# Antibody changes at the surface of a BrnT family toxin

The surface covered by this antibody Fv lies on a BrnT family toxin from Chloroflexota. It spans a helix rich in aromatic side chains, strands carrying both charged and hydrophobic residues, and neighbouring loops. All structures and binding effects here are computational predictions, with no experimental measurement behind them.

Target sequence, possibly a single domain: MWIEDLIWDDYNTEHIAWHQVERREVEEAVWGDVWFKKGPGKKRYYAYSQTREGRYLFVVLDREYDNYFYVVTARDMDDNDKRLYRRGRRR

Starting Fv: VH: QVQLVQSGAEVKKPGASVKVSCKVSGYSFDDAPVHWVRQAPGKGLEWMGGFLTIYGELIYAQKFQGRVTMTEDTSTDTAYMELSSLRSEDTAVYYCATVGNPRSDFPSLDPWGRGTLVTVSS VL: QSALTQPPSASGSPGQSVTISCTGTSSDVGNYGAVSWYQQHPGKAPKLMIYEVYRRPSGVPDRFSGSKSGNTASLTVSGLQAEDEADYYCSSFDSSTYTLVFGTGTKVTVL

Modelled complex:
Amino acid sequence: MWIEDLIWDDYNTEHIAWHQVERREVEEAVWGDVWFKKGPGKKRYYAYSQTREGRYLFVVLDREYDNYFYVVTARDMDDNDKRLYRRGRRR
Amino acid sequence: QVQLVQSGAEVKKPGASVKVSCKVSGYSFDDAPVHWVRQAPGKGLEWMGGFLTIYGELIYAQKFQGRVTMTEDTSTDTAYMELSSLRSEDTAVYYCATVGNPRSDFPSLDPWGRGTLVTVSS
Amino acid sequence: QSALTQPPSASGSPGQSVTISCTGTSSDVGNYGAVSWYQQHPGKAPKLMIYEVYRRPSGVPDRFSGSKSGNTASLTVSGLQAEDEADYYCSSFDSSTYTLVFGTGTKVTVL
């Protein structure tokens, strides 16, 4: 899957800050070594990755136009997310 | 605009199962997850389950674990809720509803179907 | 799962204001943006009046307003009208149990 760029606004920047996640961390994770899972609907995707400092992030994305993705939310992975991430990366 | 059309009222005996349908129209079904809520006569609203964005999975309320199955058929834009091992206390109006803001972590339900009365009696 | 606590009834005369409380915990009502309010007339489906604590859906008049302090949310209906006579339910997502929790409901009567 190809991501051209991320779409940011005040709403989603404030939203991820509630989970103590910075925009920079989402960008590091998404353009790093990422595993994607298709979510429900036509445009929803889940991204599992790590920041440069090793923080495990779960990121919710909506594909808009031209492979620009809106960041819906981002949070730390729980233990189940990490198992899925490790399994998915082996593929 | 978004409309949810539910299947008609049903009368069931204890121990049976019921499967309620909810057809979504007015935009892409895939963009707005369906949740199920029931209301016993004269009682309040009770959430049964739905897809939760922040967890990326379908969650059933603990009370219904093992008895409820929620499915979707994207080819017909129809959601289903099946409740098994029915008891008289399962007599209720069963509502489907969509998430009004699919980009929020916290589901708010808008719009709602008109409800399906399920009566469980011997 | 425990329902959120609401007063069973509230009343006011036309033109007055009514405020309904909804009390929960830090894991539900206390969560950022978790609270919604629903209006239900007899025999009808619920209608979303407020989401994310204070936001109104399109078509809901601005005399409906929401707020929160700590673990207690409030719905205020100002300029009370006859059609506001209905049952009102709050809801909140509970992050400790991963459930959507509804309040016990409040019957509003217009005198």

Numbering runs sequentially along each chain. Antibody residues are marked heavy or light, and all others belong to the target. Each candidate is built on, and compared with, the best design so far, called the template.

## Candidate 1: heavy p.Arg103Asp

The heavy p.Arg103Asp change is predicted to hurt binding. In CDR-H3, heavy Arg103 forms salt bridges with target Asp62 and Glu64 and rests against Tyr70 and Val72, although it lies near the positive Lys43. With aspartate, no reliable pose emerges. A short acidic side chain probably turns attraction to the acidic pair into repulsion. The starting design remains the template.

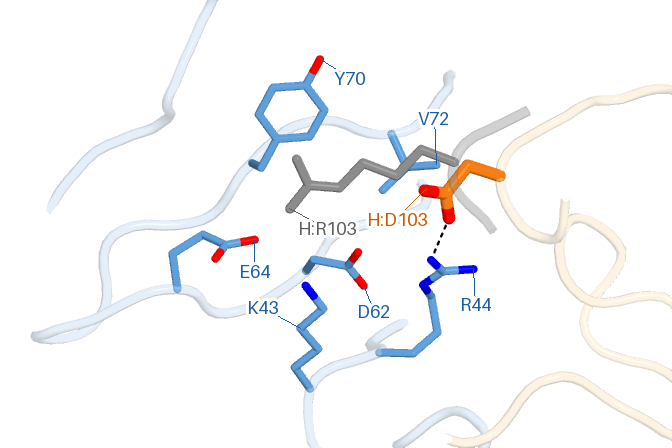
Heavy p.Arg103Asp near target Asp62, Glu64 and Tyr70, with the old side chain gray, the new one orange and target residues blue. Throughout, dashed lines are the polar contacts of just the one model drawn; the text goes by what most predictions agree on, which may be fewer bonds.

## Candidate 2: heavy p.Ser28Ala

Once heavy p.Ser28Ala is made, the modelled interaction with the target is preserved. Heavy Ser28 in CDR-H1 only grazes target Lys42, and alanine makes no persistent contact, so the hydroxyl seems to contribute little. The template keeps serine.

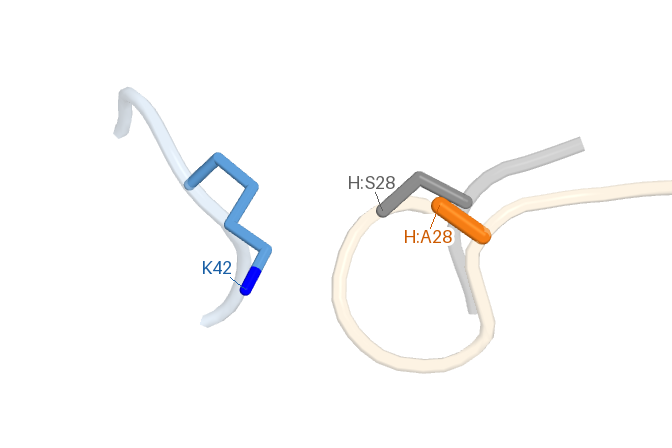
Heavy p.Ser28Ala beside target Lys42.

## Candidate 3: heavy p.Pro33Tyr/p.Phe106Val

Computed affinity after heavy p.Pro33Tyr/p.Phe106Val stands above that of the template. Neither original residue contacts the target consistently. Heavy Tyr33 in CDR-H1 now lies against target Pro40 and hydrogen-bonds to Arg44, while heavy Val106 in CDR-H3 brushes Trp18. Light Glu52 also gains a hydrogen bond to His15.

Tyrosine offers a ring for the proline and a hydroxyl for the arginine, a plausible benefit, but neither change is tested alone. Both enter the template.

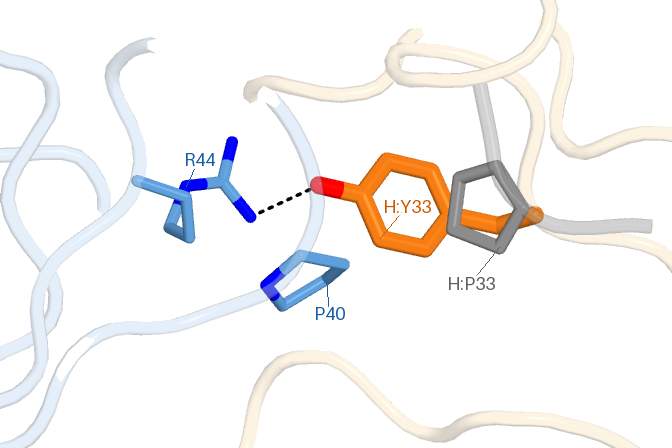
Heavy p.Pro33Tyr with target Pro40 and Arg44.

## Candidate 4: heavy p.Thr53Leu/light p.Tyr32Gly

The heavy p.Thr53Leu/light p.Tyr32Gly pair is expected to weaken binding. In CDR-H2, heavy Thr53 sits against target Val60, whereas leucine leans on Arg44. In CDR-L1, light Tyr32 covers Trp18 and His19, whereas glycine scarcely reaches Trp18. Either the lost aromatic packing or a nonpolar group beside arginine could be responsible. Neither change is kept.

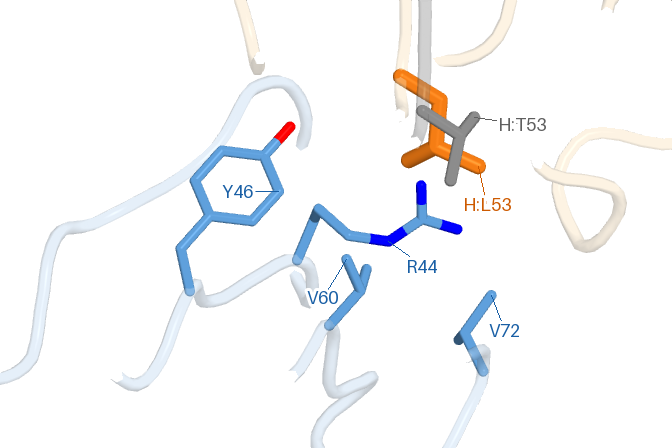
Heavy p.Thr53Leu among target Arg44, Tyr46, Val60 and Val72.

## Candidate 5: heavy p.Asp30Thr/light p.Glu52Val

With heavy p.Asp30Thr/light p.Glu52Val in place, the predicted interaction is severely undermined. Heavy Asp30 in CDR-H1 rests on target Gly41. Light Glu52 in CDR-L2 hydrogen-bonds to Tyr11 and His15 and packs against Tyr11 and Trp18. The candidate cannot be placed with confidence. Valine is unable to make those side-chain hydrogen bonds, which may matter, though threonine could share the cost. The template stays.

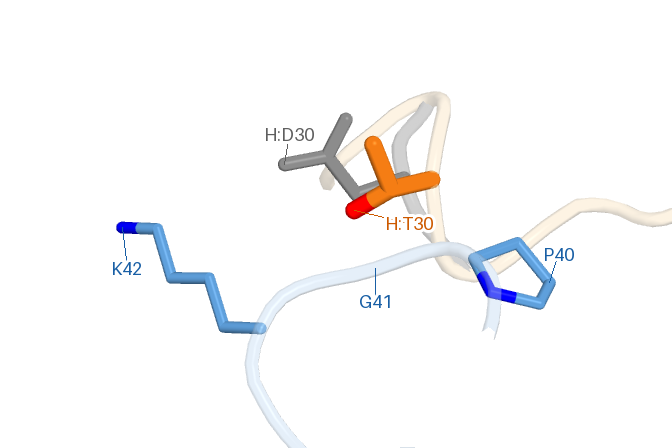
Heavy p.Asp30Thr near target Pro40, Gly41 and Lys42, with the candidate laid onto the earlier design's pose.

## Candidate 6: heavy p.Ser104Asp/p.Asp105Leu

Modelled affinity after heavy p.Ser104Asp/p.Asp105Leu falls far below the template's. In CDR-H3, heavy Ser104 skims target Tyr11 and His15, while heavy Asp105 hydrogen-bonds to His19 and Thr73. No dependable pose remains. Moving the carboxylate one position along and leaving leucine in its place probably deprives these polar residues of their partner, although the two effects cannot be separated. The pair is dropped.

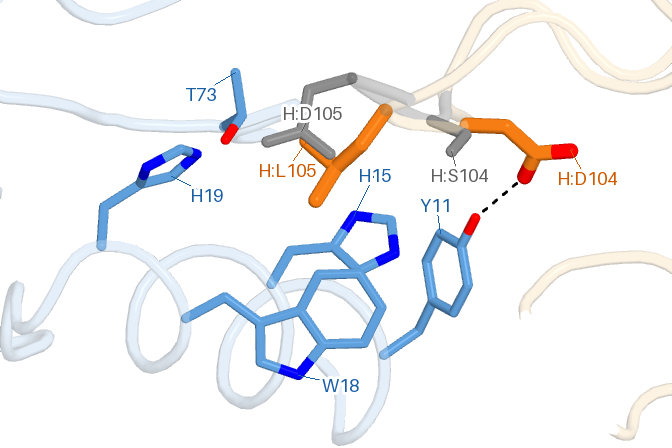
Heavy p.Ser104Asp/p.Asp105Leu with target Tyr11, His15, Trp18, His19 and Thr73.

## Candidate 7: light p.Tyr98His

The light p.Tyr98His change is predicted to be neutral for binding. Light Tyr98 in CDR-L3 has only marginal contact with target Asp78, and histidine has none that lasts. Exchanging one mostly uncharged ring for another apparently loses little and adds little. Tyrosine stays in the template.

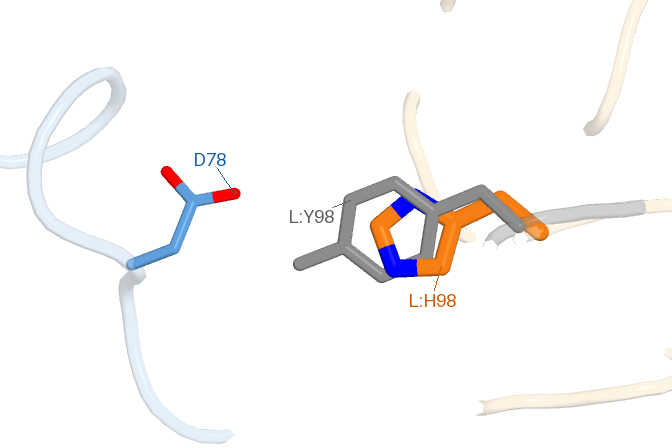
Light p.Tyr98His beside target Asp78.

## Candidate 8: heavy p.Tyr55Trp/p.Gly56Val

Once heavy p.Tyr55Trp/p.Gly56Val is made, the computed interaction weakens. In CDR-H2, heavy Tyr55 lies against target Arg75, and heavy Gly56 lightly touches Lys37, Tyr46 and Phe58. Tryptophan instead meets Phe58 and makes a backbone hydrogen bond with Tyr46, while valine presses on Lys37 and Tyr46.

Meanwhile, heavy Phe51 leaves Pro40, and heavy Ile54 loses its packing and backbone hydrogen bond with Arg75. The added bulk seems to displace the loop, costing more than the new contacts return. The template is unchanged.

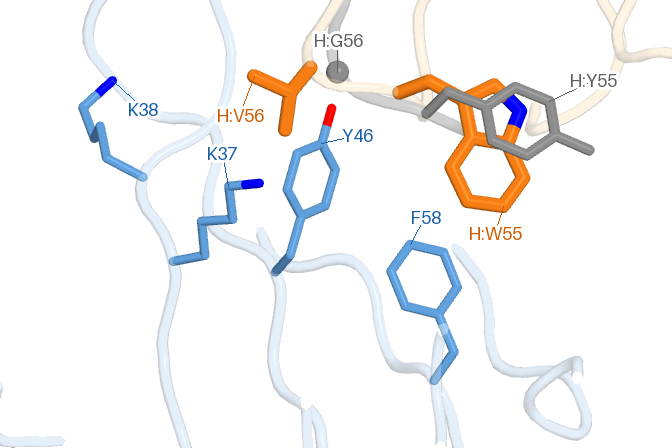
Heavy p.Tyr55Trp/p.Gly56Val near target Lys37, Tyr46 and Phe58, with the old binder laid onto the new pose.

## Candidate 9: heavy p.Ser104Val

Predicted affinity after heavy p.Ser104Val stands below that of the template. Serine grazes target Tyr11 and His15, and valine only Tyr11. Elsewhere, heavy Asn101 loses its hydrogen bond to Tyr11 and light Tyr32 its packing against Trp18. A larger, branched residue may unsettle how the loops meet the helix. Serine is retained.

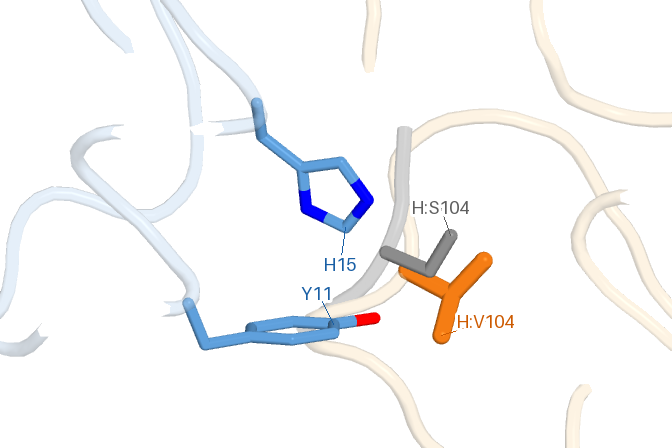
Heavy p.Ser104Val beside target Tyr11 and His15.

## Candidate 10: light p.Tyr98Lys

The light p.Tyr98Lys change is predicted to help binding. Where tyrosine only brushes target Asp78, lysine forms a salt bridge. Its flexible reach and full positive charge probably supply what both tyrosine and histidine lack. Light Lys98 joins the template.

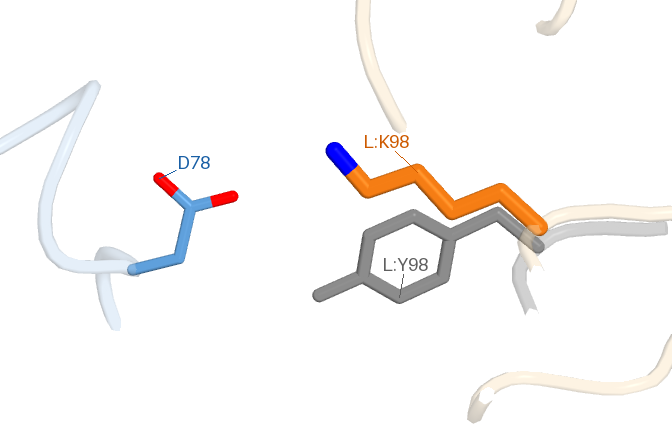
Light p.Tyr98Lys with target Asp78.

## Candidate 11: light p.Gly33Val/p.Glu52Ile

Once light p.Gly33Val/p.Glu52Ile is made, the modelled interaction is greatly weakened. Light Gly33 in CDR-L1 just reaches target Trp18, and light Glu52 bonds to Tyr11 and His15. The candidate finds no convincing pose. As in candidate 5, a hydrophobic replacement for the glutamate accompanies a large decline, suggesting that its polar contacts matter. Valine could also crowd Trp18, however. Neither change is carried forward.

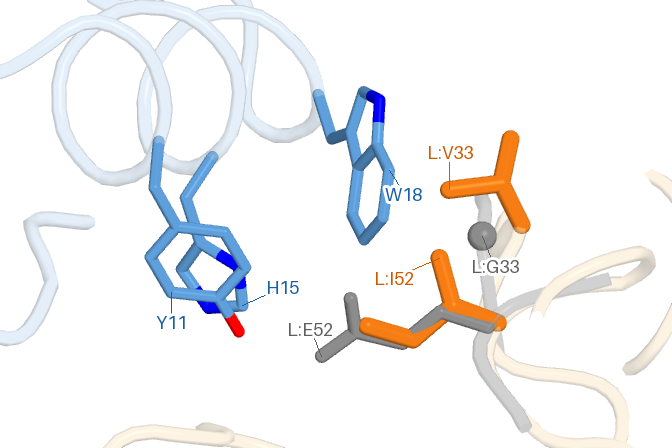
Light p.Gly33Val/p.Glu52Ile with target Tyr11, His15 and Trp18.

## Candidate 12: heavy p.Asp105Glu

Computed affinity after heavy p.Asp105Glu is lower than the template's. Glutamate keeps the hydrogen bonds to target His19 and Thr73 and extends packing from Thr73 to His15 and His19. Heavy Asp30 gains a backbone-to-backbone hydrogen bond with Gly41, but heavy Tyr55 leaves Arg75 and light Glu52 leaves Trp18. The extra methylene may preserve local bonds by shifting the rest of the antibody. Aspartate stays.

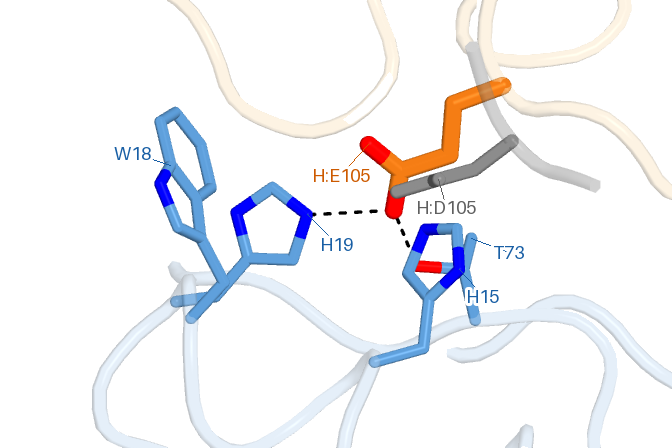
Heavy p.Asp105Glu among target His15, Trp18, His19 and Thr73.

## Candidate 13: heavy p.Pro102Ile/light p.Arg55His

The heavy p.Pro102Ile/light p.Arg55His pair is expected to leave binding about the same. In CDR-H3, isoleucine retains proline's backbone hydrogen bond with target Arg44. In CDR-L2, histidine gives up arginine's salt bridge with Glu14 and its packing against Tyr11, while heavy Ile54 gains contact with Thr73. That salt bridge may be dispensable, or gains may offset its loss. The template does not change.

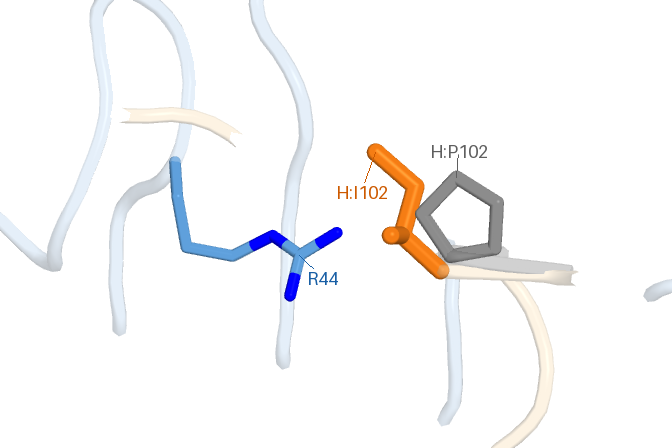
Heavy p.Pro102Ile beside target Arg44.

## Candidate 14: heavy p.Asn101Gly

With heavy p.Asn101Gly, the predicted interaction is undermined. Heavy Asn101 in CDR-H3 hydrogen-bonds to target Tyr11, whereas glycine holds no stable contact. The lost bond is the simplest explanation, and glycine may also loosen the loop. Asparagine is kept.

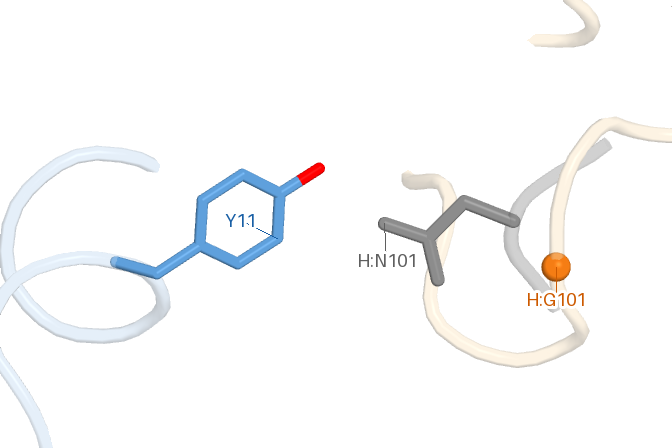
Heavy p.Asn101Gly beside target Tyr11.

## Candidate 15: heavy p.Arg103Trp

Modelled affinity after heavy p.Arg103Trp stands below that of the template. Tryptophan settles against target Tyr11, abandoning arginine's salt bridges with Asp62 and Glu64 and its contact with Tyr70. Heavy Asp30 gains a backbone bond with Gly41, but heavy Tyr55 loses Arg75, heavy Asn101 its bond to Tyr11, and light Glu52 its packing on Trp18. Together with the aspartate result, this suggests that the site favors a long, positive side chain. Arginine remains.

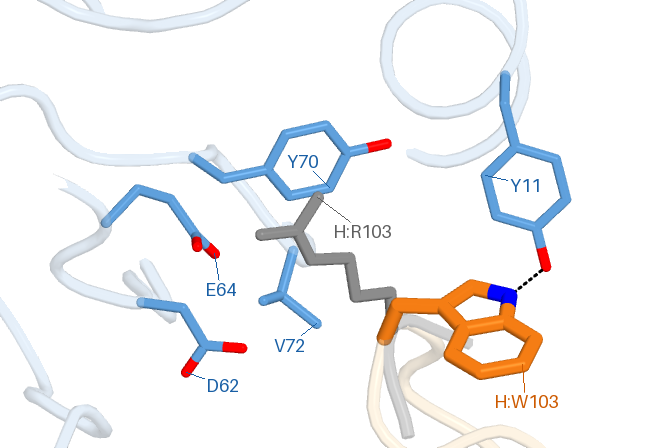
Heavy p.Arg103Trp with target Tyr11, Asp62, Glu64, Tyr70 and Val72.

## Candidate 16: light p.Tyr51Arg

The light p.Tyr51Arg change is predicted to impair binding. Neither residue at this framework position contacts the target consistently, yet heavy Tyr55 loses its packing against Arg75 and light Lys98 its salt bridge with Asp78. The effect appears indirect, and the contacts do not reveal its cause. The template keeps tyrosine.

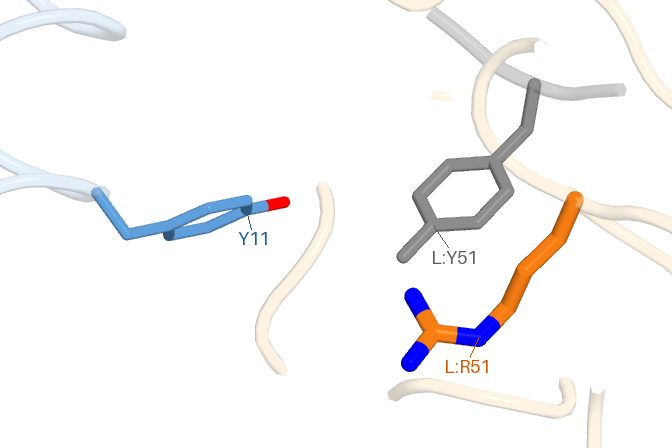
Light p.Tyr51Arg with target Tyr11.

## Candidate 17: heavy p.Thr53Asp

Once heavy p.Thr53Asp is made, the computed interaction is strengthened. In this template, threonine only skims target Arg44, Tyr46, Val60 and Val72. Aspartate forms a salt bridge with Arg44 and backbone hydrogen bonds with Arg44 and Tyr46. Heavy Asp105 gains packing against His15, while heavy Ile54 loses its hold on Arg75 and light Glu52 its bond to His15.

Pairing with the arginine, which neither threonine nor leucine can do by charge, probably outweighs those losses. Heavy Asp53 enters the template.

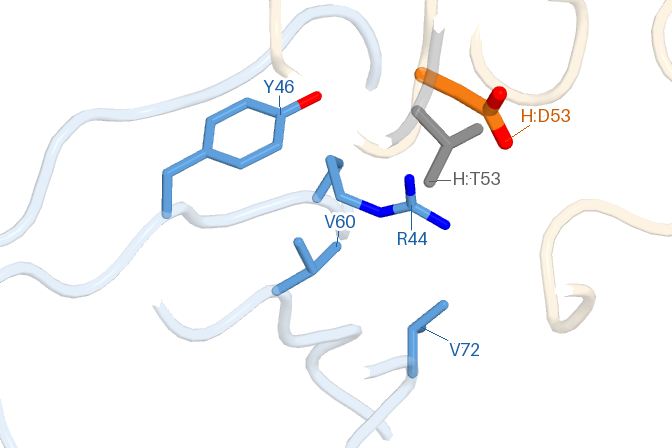
Heavy p.Thr53Asp among target Arg44, Tyr46, Val60 and Val72.

## The resulting design

Candidate 17 is the best overall, combining heavy p.Pro33Tyr/p.Thr53Asp/p.Phe106Val with light p.Tyr98Lys. Its predicted binding is far better than that of the start, with moderate confidence in the modelled interface.

Final Fv: VH: QVQLVQSGAEVKKPGASVKVSCKVSGYSFDDAYVHWVRQAPGKGLEWMGGFLDIYGELIYAQKFQGRVTMTEDTSTDTAYMELSSLRSEDTAVYYCATVGNPRSDVPSLDPWGRGTLVTVSS VL: QSALTQPPSASGSPGQSVTISCTGTSSDVGNYGAVSWYQQHPGKAPKLMIYEVYRRPSGVPDRFSGSKSGNTASLTVSGLQAEDEADYYCSSFDSSTKTLVFGTGTKVTVL

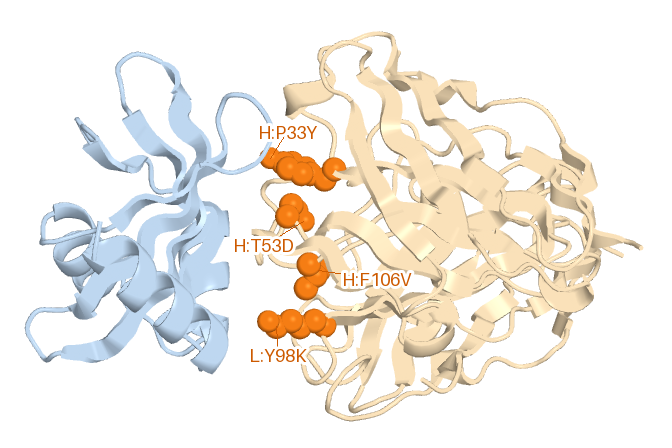
The whole final complex, with the target pale blue, the binder pale orange and side chains that differ from the start as orange spheres.

## What the target wants from a binder

The predictions favor matched charges at heavy Asp53 for target Arg44, heavy Arg103 for Glu64, and light Lys98 for Asp78. Along the helix, they favor polar partners of suitable length: heavy Asn101 for Tyr11, and the short heavy Asp105 for His19 and the nearby strand residue Thr73. Light Glu52 also appears useful against Tyr11, although it is only replaced in paired changes.

Aromatic side chains complete the modelled interface, with heavy Tyr33 and heavy Phe51 on Pro40, heavy Tyr55 on Arg75, and light Tyr32 on Trp18. Their individual contributions remain unresolved.

The predictions argue against removing the positive charge at heavy 103, lengthening heavy 105, enlarging heavy 104, adding bulk at heavy 55 and 56 together, or placing arginine at light 51. Hydrophobic replacements at light 52 and heavy 105 also warrant caution. Overall, they favor giving a lightly touched target charge an opposite partner, and avoiding extra bulk that costs contacts elsewhere.